Design review of a nanobody against Avd

The starting design was a 122-residue nanobody (VHH) modelled against a patch of helices and loops on Avd, a diversity-generating retroelement protein from Chloroflexota. All structures and changes in binding were predicted computationally, and none was confirmed by measurement.

Target sequence: MSESPIFVKTYDLIQWLLPRTLKFSREYRFALAVPIQNHAFALQRCLIEAARANEKRETAYHLRQADVELTLLRYKIRLSRDLRVLNFQGYEHAGRLIDEVGRLLGGWMKQRGVDDAKAS

Starting nanobody sequence: QVQLQESGGGLVQPGGSLRLSCSASGSLSSMILVGWYRQALGKQRELVANIFGLSETNYIDSVKGRFTISRDNAKNMVYLQMNSLKPEDTAVYFCNAIQFGGSPSEESTQYWGQGTQVTVSS

Here is the predicted structure of the unmutated complex.
């Protein structure tokens, strides 16, 4: 069974993030590590819901939620670098994984007309 | 440049309530993350609750349902309402705020208050 690239790349992202965030110091475990993990799993859930939705409006809703989760993840990854729980190399790698999911998500959203927030 | 000052700590009986306040000397609205940490004697400092952005709250499991964090950007205040207090909640409570740098390449600035003691004892 073949998977759409976005699900493969989302799994790659989760697979990298989970062990890395488990190494965060205790001070930032619940402030950053757990929220990061939750965003990554919520992103995956949103994408699955979007793929299984029967109506275009429901698909659009889940894609917008996926975009929100990916955006929040990006912010918290940046914060992890700034608070030194993720070194520069880890920050750059996480960024590349996030960007790849973001590129695929952006393409899916454009295909459905979802990212046109000012569409009249 | 931003100074944080906590108030509202004190001695309370188990089951009681306290409301902690954190006053910021600068604009709180510029802070991407605000929150409360606590440090019990002989232990490492731990998160209690935070707010990311305007409304995304996060709590550690031991305080869920008992504590409520809020922020009032107009008054530059962060609050922690602590209900159903237990002896295990005894700690120094610290206000924390984090401001993003002006661009992704600029580092964030972290601010800490000096702490306020909360003691829950029979």
């Amino acid at each position: 069974m073949s998977e759409s690239p976005i699900f493969v790349k989302t799994y790659d992202l989760i697979q990298w993030l989970l062990p890395r965030t488990l190494k965060f110091s205790r001070e930032y475990r619940f402030a950053l590590a757990v929220p990061i993990q939750n965003h990554a799993f919520a992103l995956q859930r949103c994408l699955i819901e979007a793929a299984r939705a029967n109506e275009k409006r429901e698909t659009a809703y889940h894609l917008r939620q996926a975009d929100v989760e990916l955006t929040l993840l990006r912010y918290k990854i940046r914060l992890s670098r700034d608070l030194r729980v993720l070194n520069f190399q880890g920050y750059e790698h996480a960024g590349r994984l996030i960007d790849e999911v973001g590129r695929l998500l952006g393409g899916w959203m454009k295909q459905r007309g979802v990212d046109d927030a000012k569409a009249s | 440049q931003v100074q944080l000052q906590e108030s509202g700590g004190g001695l309370v009986q188990p089951g009681g309530s306290l409301r902690l306040s954190c006053s910021a000397s600068g604009s709180l609205s510029s802070m991407i993350l605000v929150g409360w940490y606590r440090q019990a004697l002989g232990k490492q400092r731990e998160l209690v609750a935070n707010i990311f952005g305007l409304s995304e709250t996060n709590y550690i499991d031991s305080v869920k349902g008992r504590f409520t964090i809020s922020r009032d950007n107009a008054k530059n205040m962060v609050y922690l309402q602590m209900n159903s207090l237990k002896p295990e909640d005894t700690a120094v409570y610290f206000c924390n705020a984090i401001q993003f740098g002006g661009s992704p390449s600029e580092e964030s600035t972290q601010y800490w208050g000096q702490g306020t003691q909360v003691t829950v004892s029979s």

Residues are numbered sequentially along each chain, without an antibody numbering scheme. In the binder's CDR3, Phe100 lay against target Tyr75, Arg78 and Leu79, and binder Ile98 against target Leu79 and Leu83. The loop's backbone hydrogen-bonded to target Arg78 and Arg81, while binder Glu107 and Ser108 engaged target Arg84 and Asp82, respectively. From CDR2, Phe52 covered target Leu72, Tyr75 and Lys76, and binder Glu56 formed a salt bridge with that lysine. The framework met a target loop at Glu27, Phe30 and Ala31.

Ile98→Met and Phe100→Asn were evaluated together against the starting design, and the prediction was strongly unfavorable. The original residues had covered target Tyr75, Arg78, Leu79 and Leu83, whereas the variant could not be placed reliably. A small amide probably replaced the aromatic ring poorly, though neither substitution was tested alone.

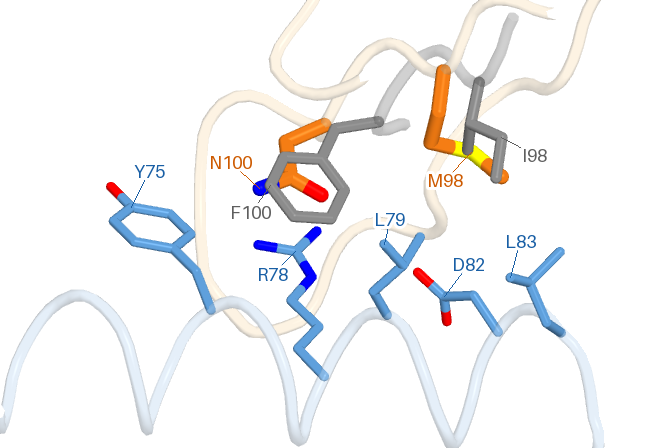
Ile98→Met and Phe100→Asn are shown with old side chains in gray, new ones in orange, and target Tyr75, Arg78, Leu79, Asp82 and Leu83 in blue. Each close-up shows one of several predicted models, with close polar atoms joined by dashes; a bond that most other predictions lack is treated as absent in the text.

With Pro104→Met installed, the nanobody was predicted to be an inferior binder to the starting design. The proline's backbone had hydrogen-bonded to target Arg81, and no dependable pose emerged with methionine. Proline restricts backbone motion, so it may have held CDR3 in a suitable shape.

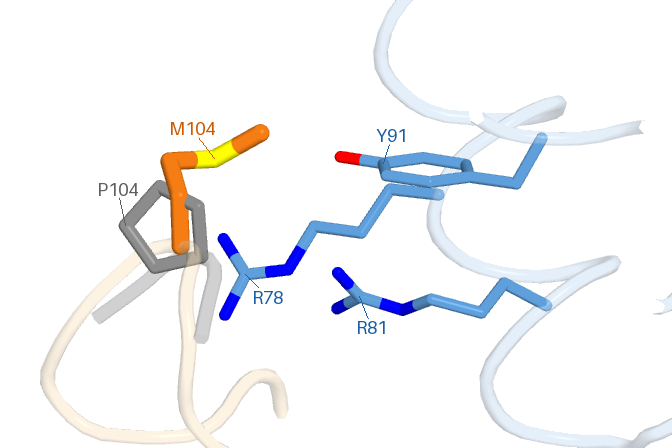
Pro104→Met is shown with target Arg78, Arg81 and Tyr91.

Leu33→Met was assessed in CDR1, and the design was predicted to outperform the start, becoming the current lead. Leucine had only grazed target Leu79, while methionine settled against it, although binder Ile98 lost its own contact there. The longer, more flexible side chain plausibly reached this hydrophobic spot more easily.

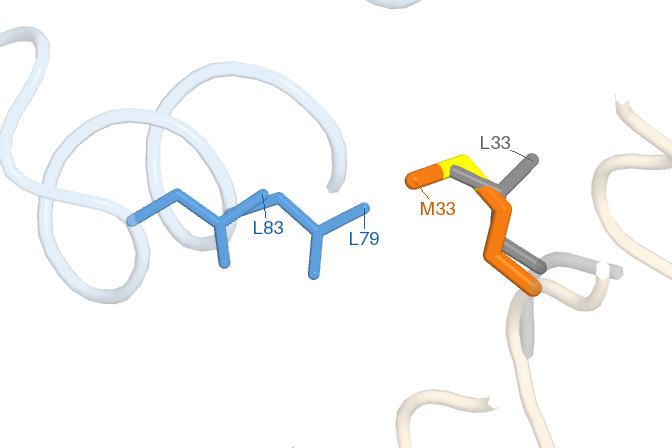
Leu33→Met is shown with target Leu79 and Leu83.

Ser103→Thr and Glu106→Gln were evaluated on the current lead, and the predicted effect was neutral, so neither was kept. Binder position 103 retained its backbone hydrogen bond to target Arg78, an interaction that needs no particular side chain. Binder position 106 remained at the fringe of target Arg78 and Arg81, with glutamine also brushing target Asp82.

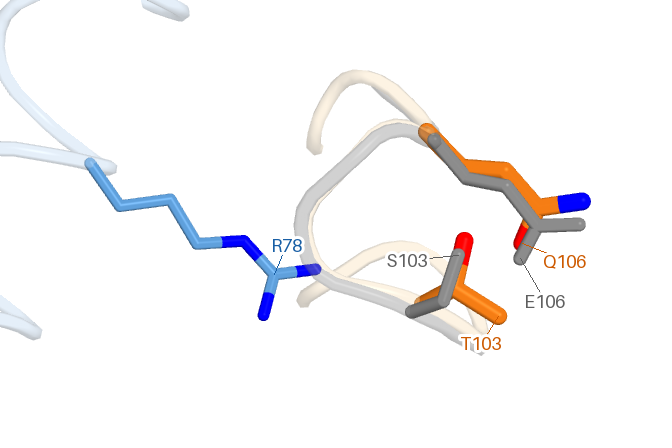
Ser103→Thr and Glu106→Gln are shown with target Arg78.

With Asn58→Tyr in CDR2, the design was expected to bind less well than the current lead. Asparagine had made only glancing contact with target Phe30 and Pro35. Tyrosine rested against Phe30, but binder Leu47 and Ile60 both lost their hold on that ring, suggesting that the added bulk displaced more useful packing than it supplied.

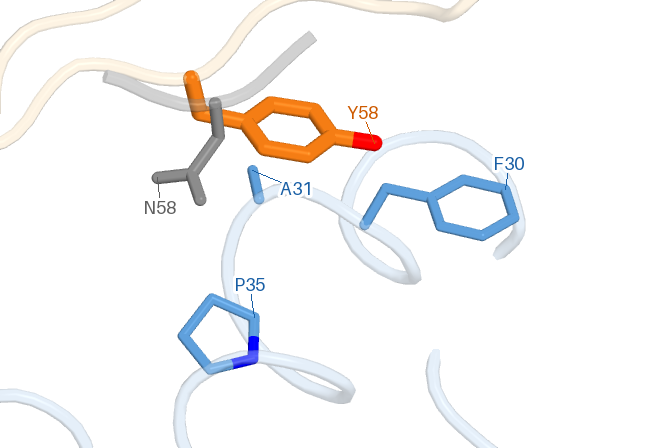
Asn58→Tyr is shown with target Phe30, Ala31 and Pro35.

Pro104→Gly and Ser108→Asp were assessed together, and the design fell far below the current lead in the prediction. Binder Pro104 had bonded through its backbone to target Arg81, and binder Ser108 had hydrogen-bonded to target Asp82. The variant had no trustworthy placement. Glycine may have loosened the loop, and aspartate may have been repelled by Asp82.

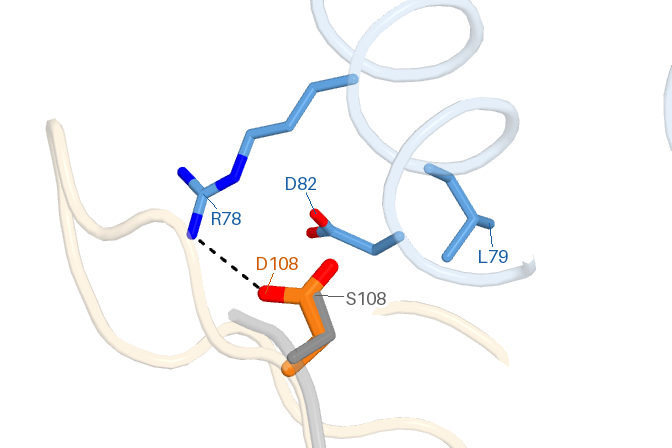
Ser108→Asp is shown with target Arg78, Leu79 and Asp82.

For Ile32→Thr with Glu56→Asn, the computed effect on binding was strongly unfavorable. Binder Ile32 had lightly touched target Leu79, and binder Glu56 had paired with target Lys76. How the variant would sit was uncertain. Neutral asparagine cannot form that salt bridge, a plausible cost, but the more polar threonine could also have contributed.

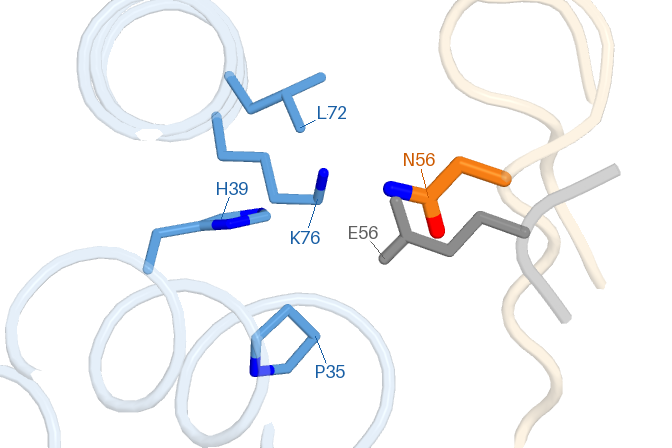
Glu56→Asn is shown with target Pro35, His39, Leu72 and Lys76.

With Phe100→His and Ser103→Leu installed, the nanobody was predicted to be far inferior to the current lead. The phenylalanine had lain across target Tyr75, Arg78 and Leu79, and the serine's backbone had bonded to Arg78. No convincing complex was obtained afterwards. Histidine is aromatic but smaller and more polar, and may have suited this surface poorly, although its effect could not be separated from leucine's.

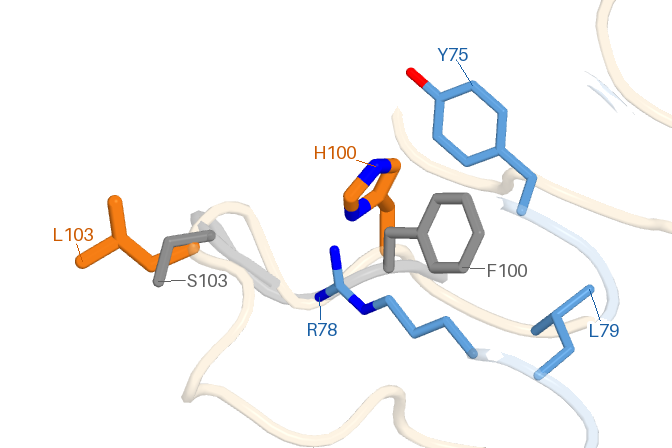
Phe100→His and Ser103→Leu are shown with target Tyr75, Arg78 and Leu79.

Phe52→Met was assessed alone, and the design was predicted to underperform the current lead by a wide margin. The ring had rested on target Lys76 and Leu79 in the lead, and methionine left the pose unresolved. Hydrophobicity alone was apparently insufficient here, where a broad, rigid face may be needed.

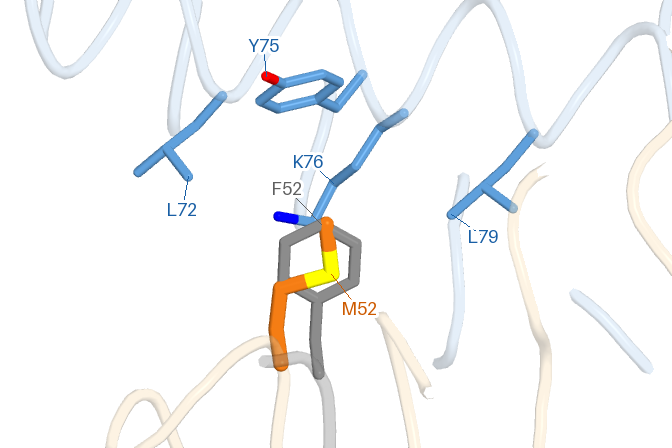
Phe52→Met is shown with target Leu72, Tyr75, Lys76 and Leu79.

Tyr59→Leu and Ile98→Leu were evaluated together, and the prediction was favorable, so both joined Met33 in the current lead. Binder Leu98 reached target Leu79 as well as Leu83, whereas isoleucine had been contacting only the latter. Binder Leu59 skimmed target Phe30, where tyrosine had made no steady contact.

The framework contacts also shifted. Binder Tyr37 gained a hydrogen bond to target Tyr28, and binder Leu47 exchanged target Phe30 and Ala31 for packing and a backbone hydrogen bond with target Glu27. Binder Ile60 also left Phe30. Leucine's different branching may have fitted better at position 98, but the gain could not be assigned to either substitution.

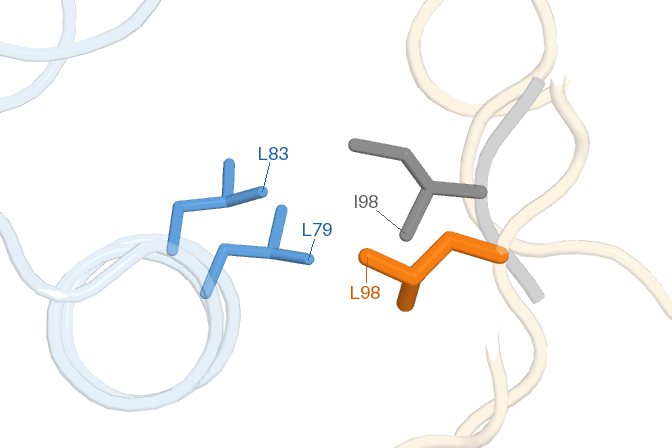
Ile98→Leu is shown with target Leu79 and Leu83.

With Phe100→Glu and Ser103→Phe, the design was expected to be a much poorer binder than the current lead. The old residues had supplied the ring against target Tyr75, Arg78 and Leu79 and a backbone bond to Arg78, and the new ones could not be positioned with confidence. Glutamate might in principle pair with the arginine, but trading nonpolar packing for a charge beside Leu79 was probably costly.

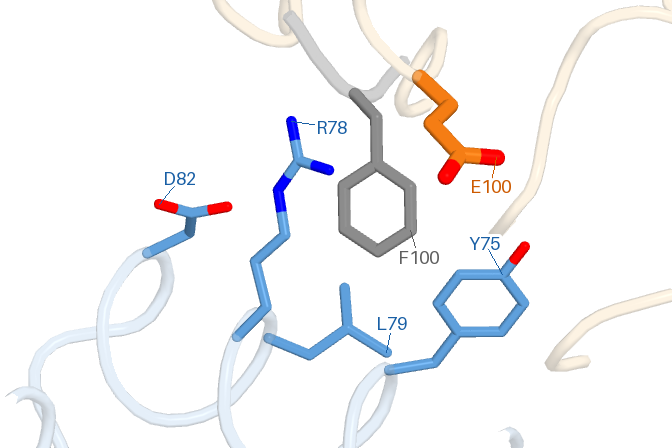
Phe100→Glu is laid onto the earlier design's pose, with target Tyr75, Arg78, Leu79 and Asp82.

Glu56→Leu was assessed, and predicted binding fell far short of the current lead. The salt bridge to target Lys76 was no longer possible, and no reliable pose remained. This single substitution supported the inference that the negative charge mattered, consistent with the earlier design carrying asparagine here.

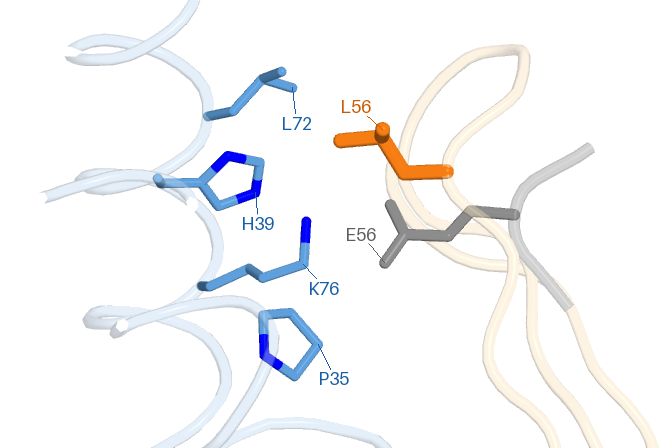
Glu56→Leu is shown with target Pro35, His39, Leu72 and Lys76.

Asn58→Gly was evaluated, and the computed effect was favorable, so it was carried into the current lead. Asparagine had by then been lying against target Phe30 and Ala31. Glycine scarcely reached Phe30, and binder Asp61 lost a salt bridge to target Arg26, so the contacts did not explain the gain. Relief of crowding or backbone strain was possible, and crowding would also fit the poorer result with tyrosine.

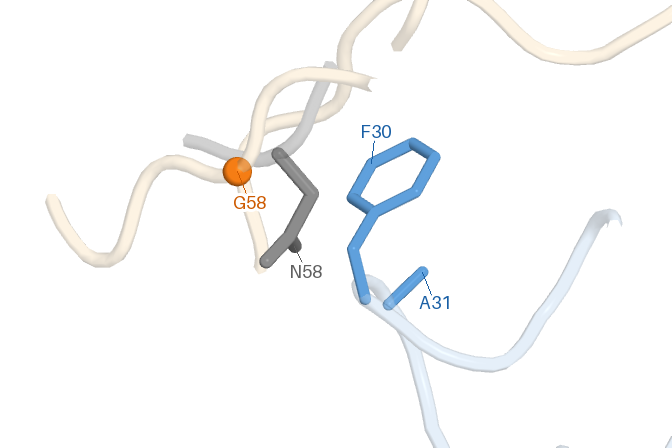
Asn58→Gly is shown with target Phe30 and Ala31.

With Gly102→Ala and Ser103→Phe installed, the design was predicted to be an equivalent binder, and the current lead stood. Binder position 102 had no stable target contact before or after, and binder Phe103 preserved the backbone hydrogen bond to target Arg78. Even a large side chain therefore seemed tolerable at 103 in this setting.

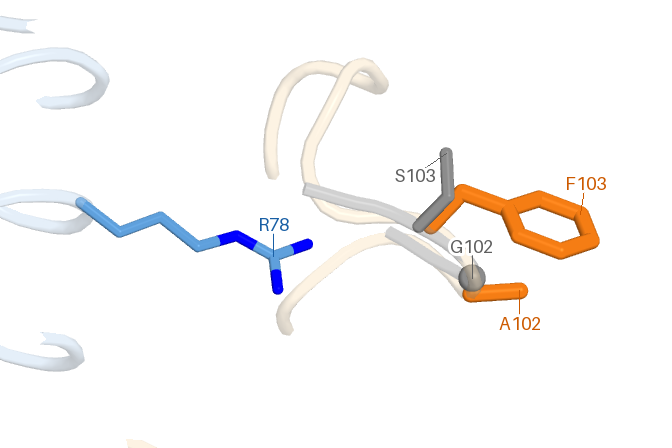
Gly102→Ala and Ser103→Phe are shown with target Arg78.

Gln99→Arg and Ser103→Phe were assessed together, and the design was predicted to trail the current lead by far. Neither residue at binder position 99 contacted the target steadily. Binder Phe103 now lay against target Tyr75 and Arg78 in place of the backbone bond. Binder Glu106 gained a backbone bond to Arg78, while binder Pro104 lost its bond to target Arg81. Since Phe103 had been tolerated beside Ala102, the new arginine or the combination may have disturbed the loop.

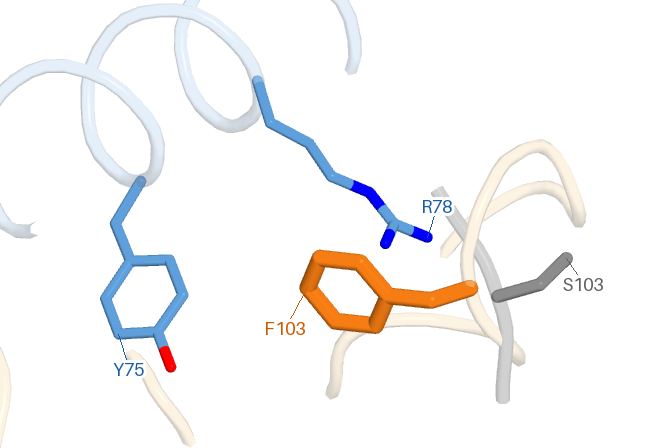
Ser103→Phe is shown with target Tyr75 and Arg78.

For Phe52→Gln with Gly101→Glu, the prediction was strongly unfavorable. Binder Phe52 had spanned target Leu72, Tyr75, Lys76 and Leu79, and the backbone of binder Gly101 had bonded to target Arg78. The variant yielded no credible pose. Loss of the ring was a likely cause, as with methionine, though replacing glycine may also have strained CDR3.

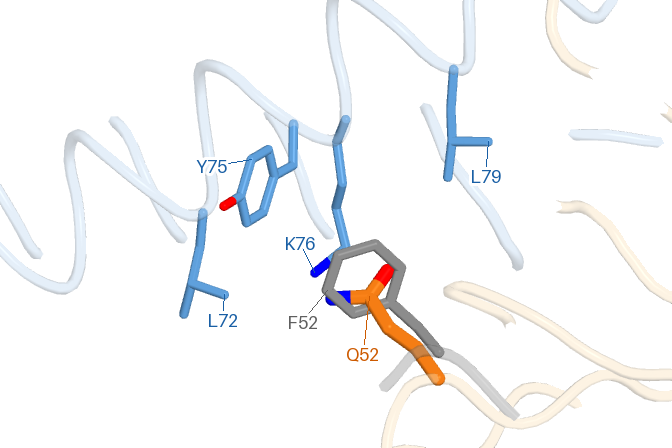
Phe52→Gln is laid onto the earlier design's pose, with target Leu72, Tyr75, Lys76 and Leu79.

The best design overall carried Leu33→Met, Asn58→Gly, Tyr59→Leu and Ile98→Leu. It was predicted to bind far better than the start, with a confidently modelled interface.

Final nanobody sequence: QVQLQESGGGLVQPGGSLRLSCSASGSLSSMIMVGWYRQALGKQRELVANIFGLSETGLIDSVKGRFTISRDNAKNMVYLQMNSLKPEDTAVYFCNALQFGGSPSEESTQYWGQGTQVTVSS

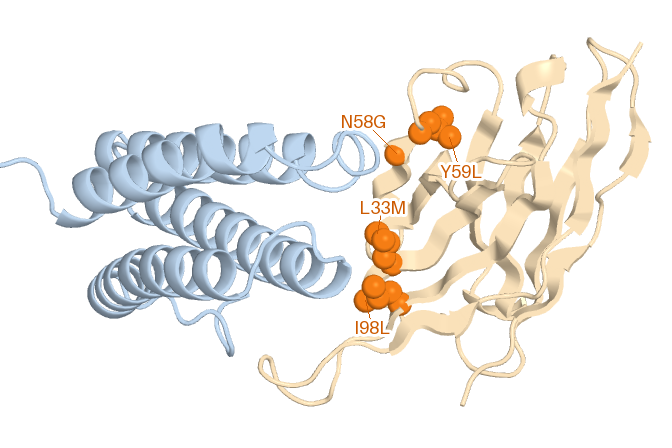
The final complex is shown with the target in pale blue, the binder in pale orange and the side chains that differ from the start as orange spheres.

The predictions favored a binder that covered the target's helical surface from Leu72 to Leu83, with phenylalanines at binder positions 52 and 100 and an aliphatic residue at 98, where leucine was favored together with Leu59. Binder Met33 helped when introduced, although Ile32 supplied the CDR1 packing against target Leu79 in the final model. Around this core, the favored design kept acidic residues at 56 and 107 opposite target Lys76 and Arg84, serine at 108 opposite target Asp82, and a CDR3 backbone, including Gly101 and Pro104, that bonded to target Arg78 and Arg81. Binder Tyr37, Leu47 and Asn50 met the target loop from Glu27 to Ala31, with glycine preferred nearby at binder position 58.

The predictions argued against removing the binder's ring at 52, its charge at 56 or its proline at 104, and against bulk at 58. On the weaker evidence of paired substitutions, they also disfavored polar residues at 100, aspartate at 108 and arginine at 99.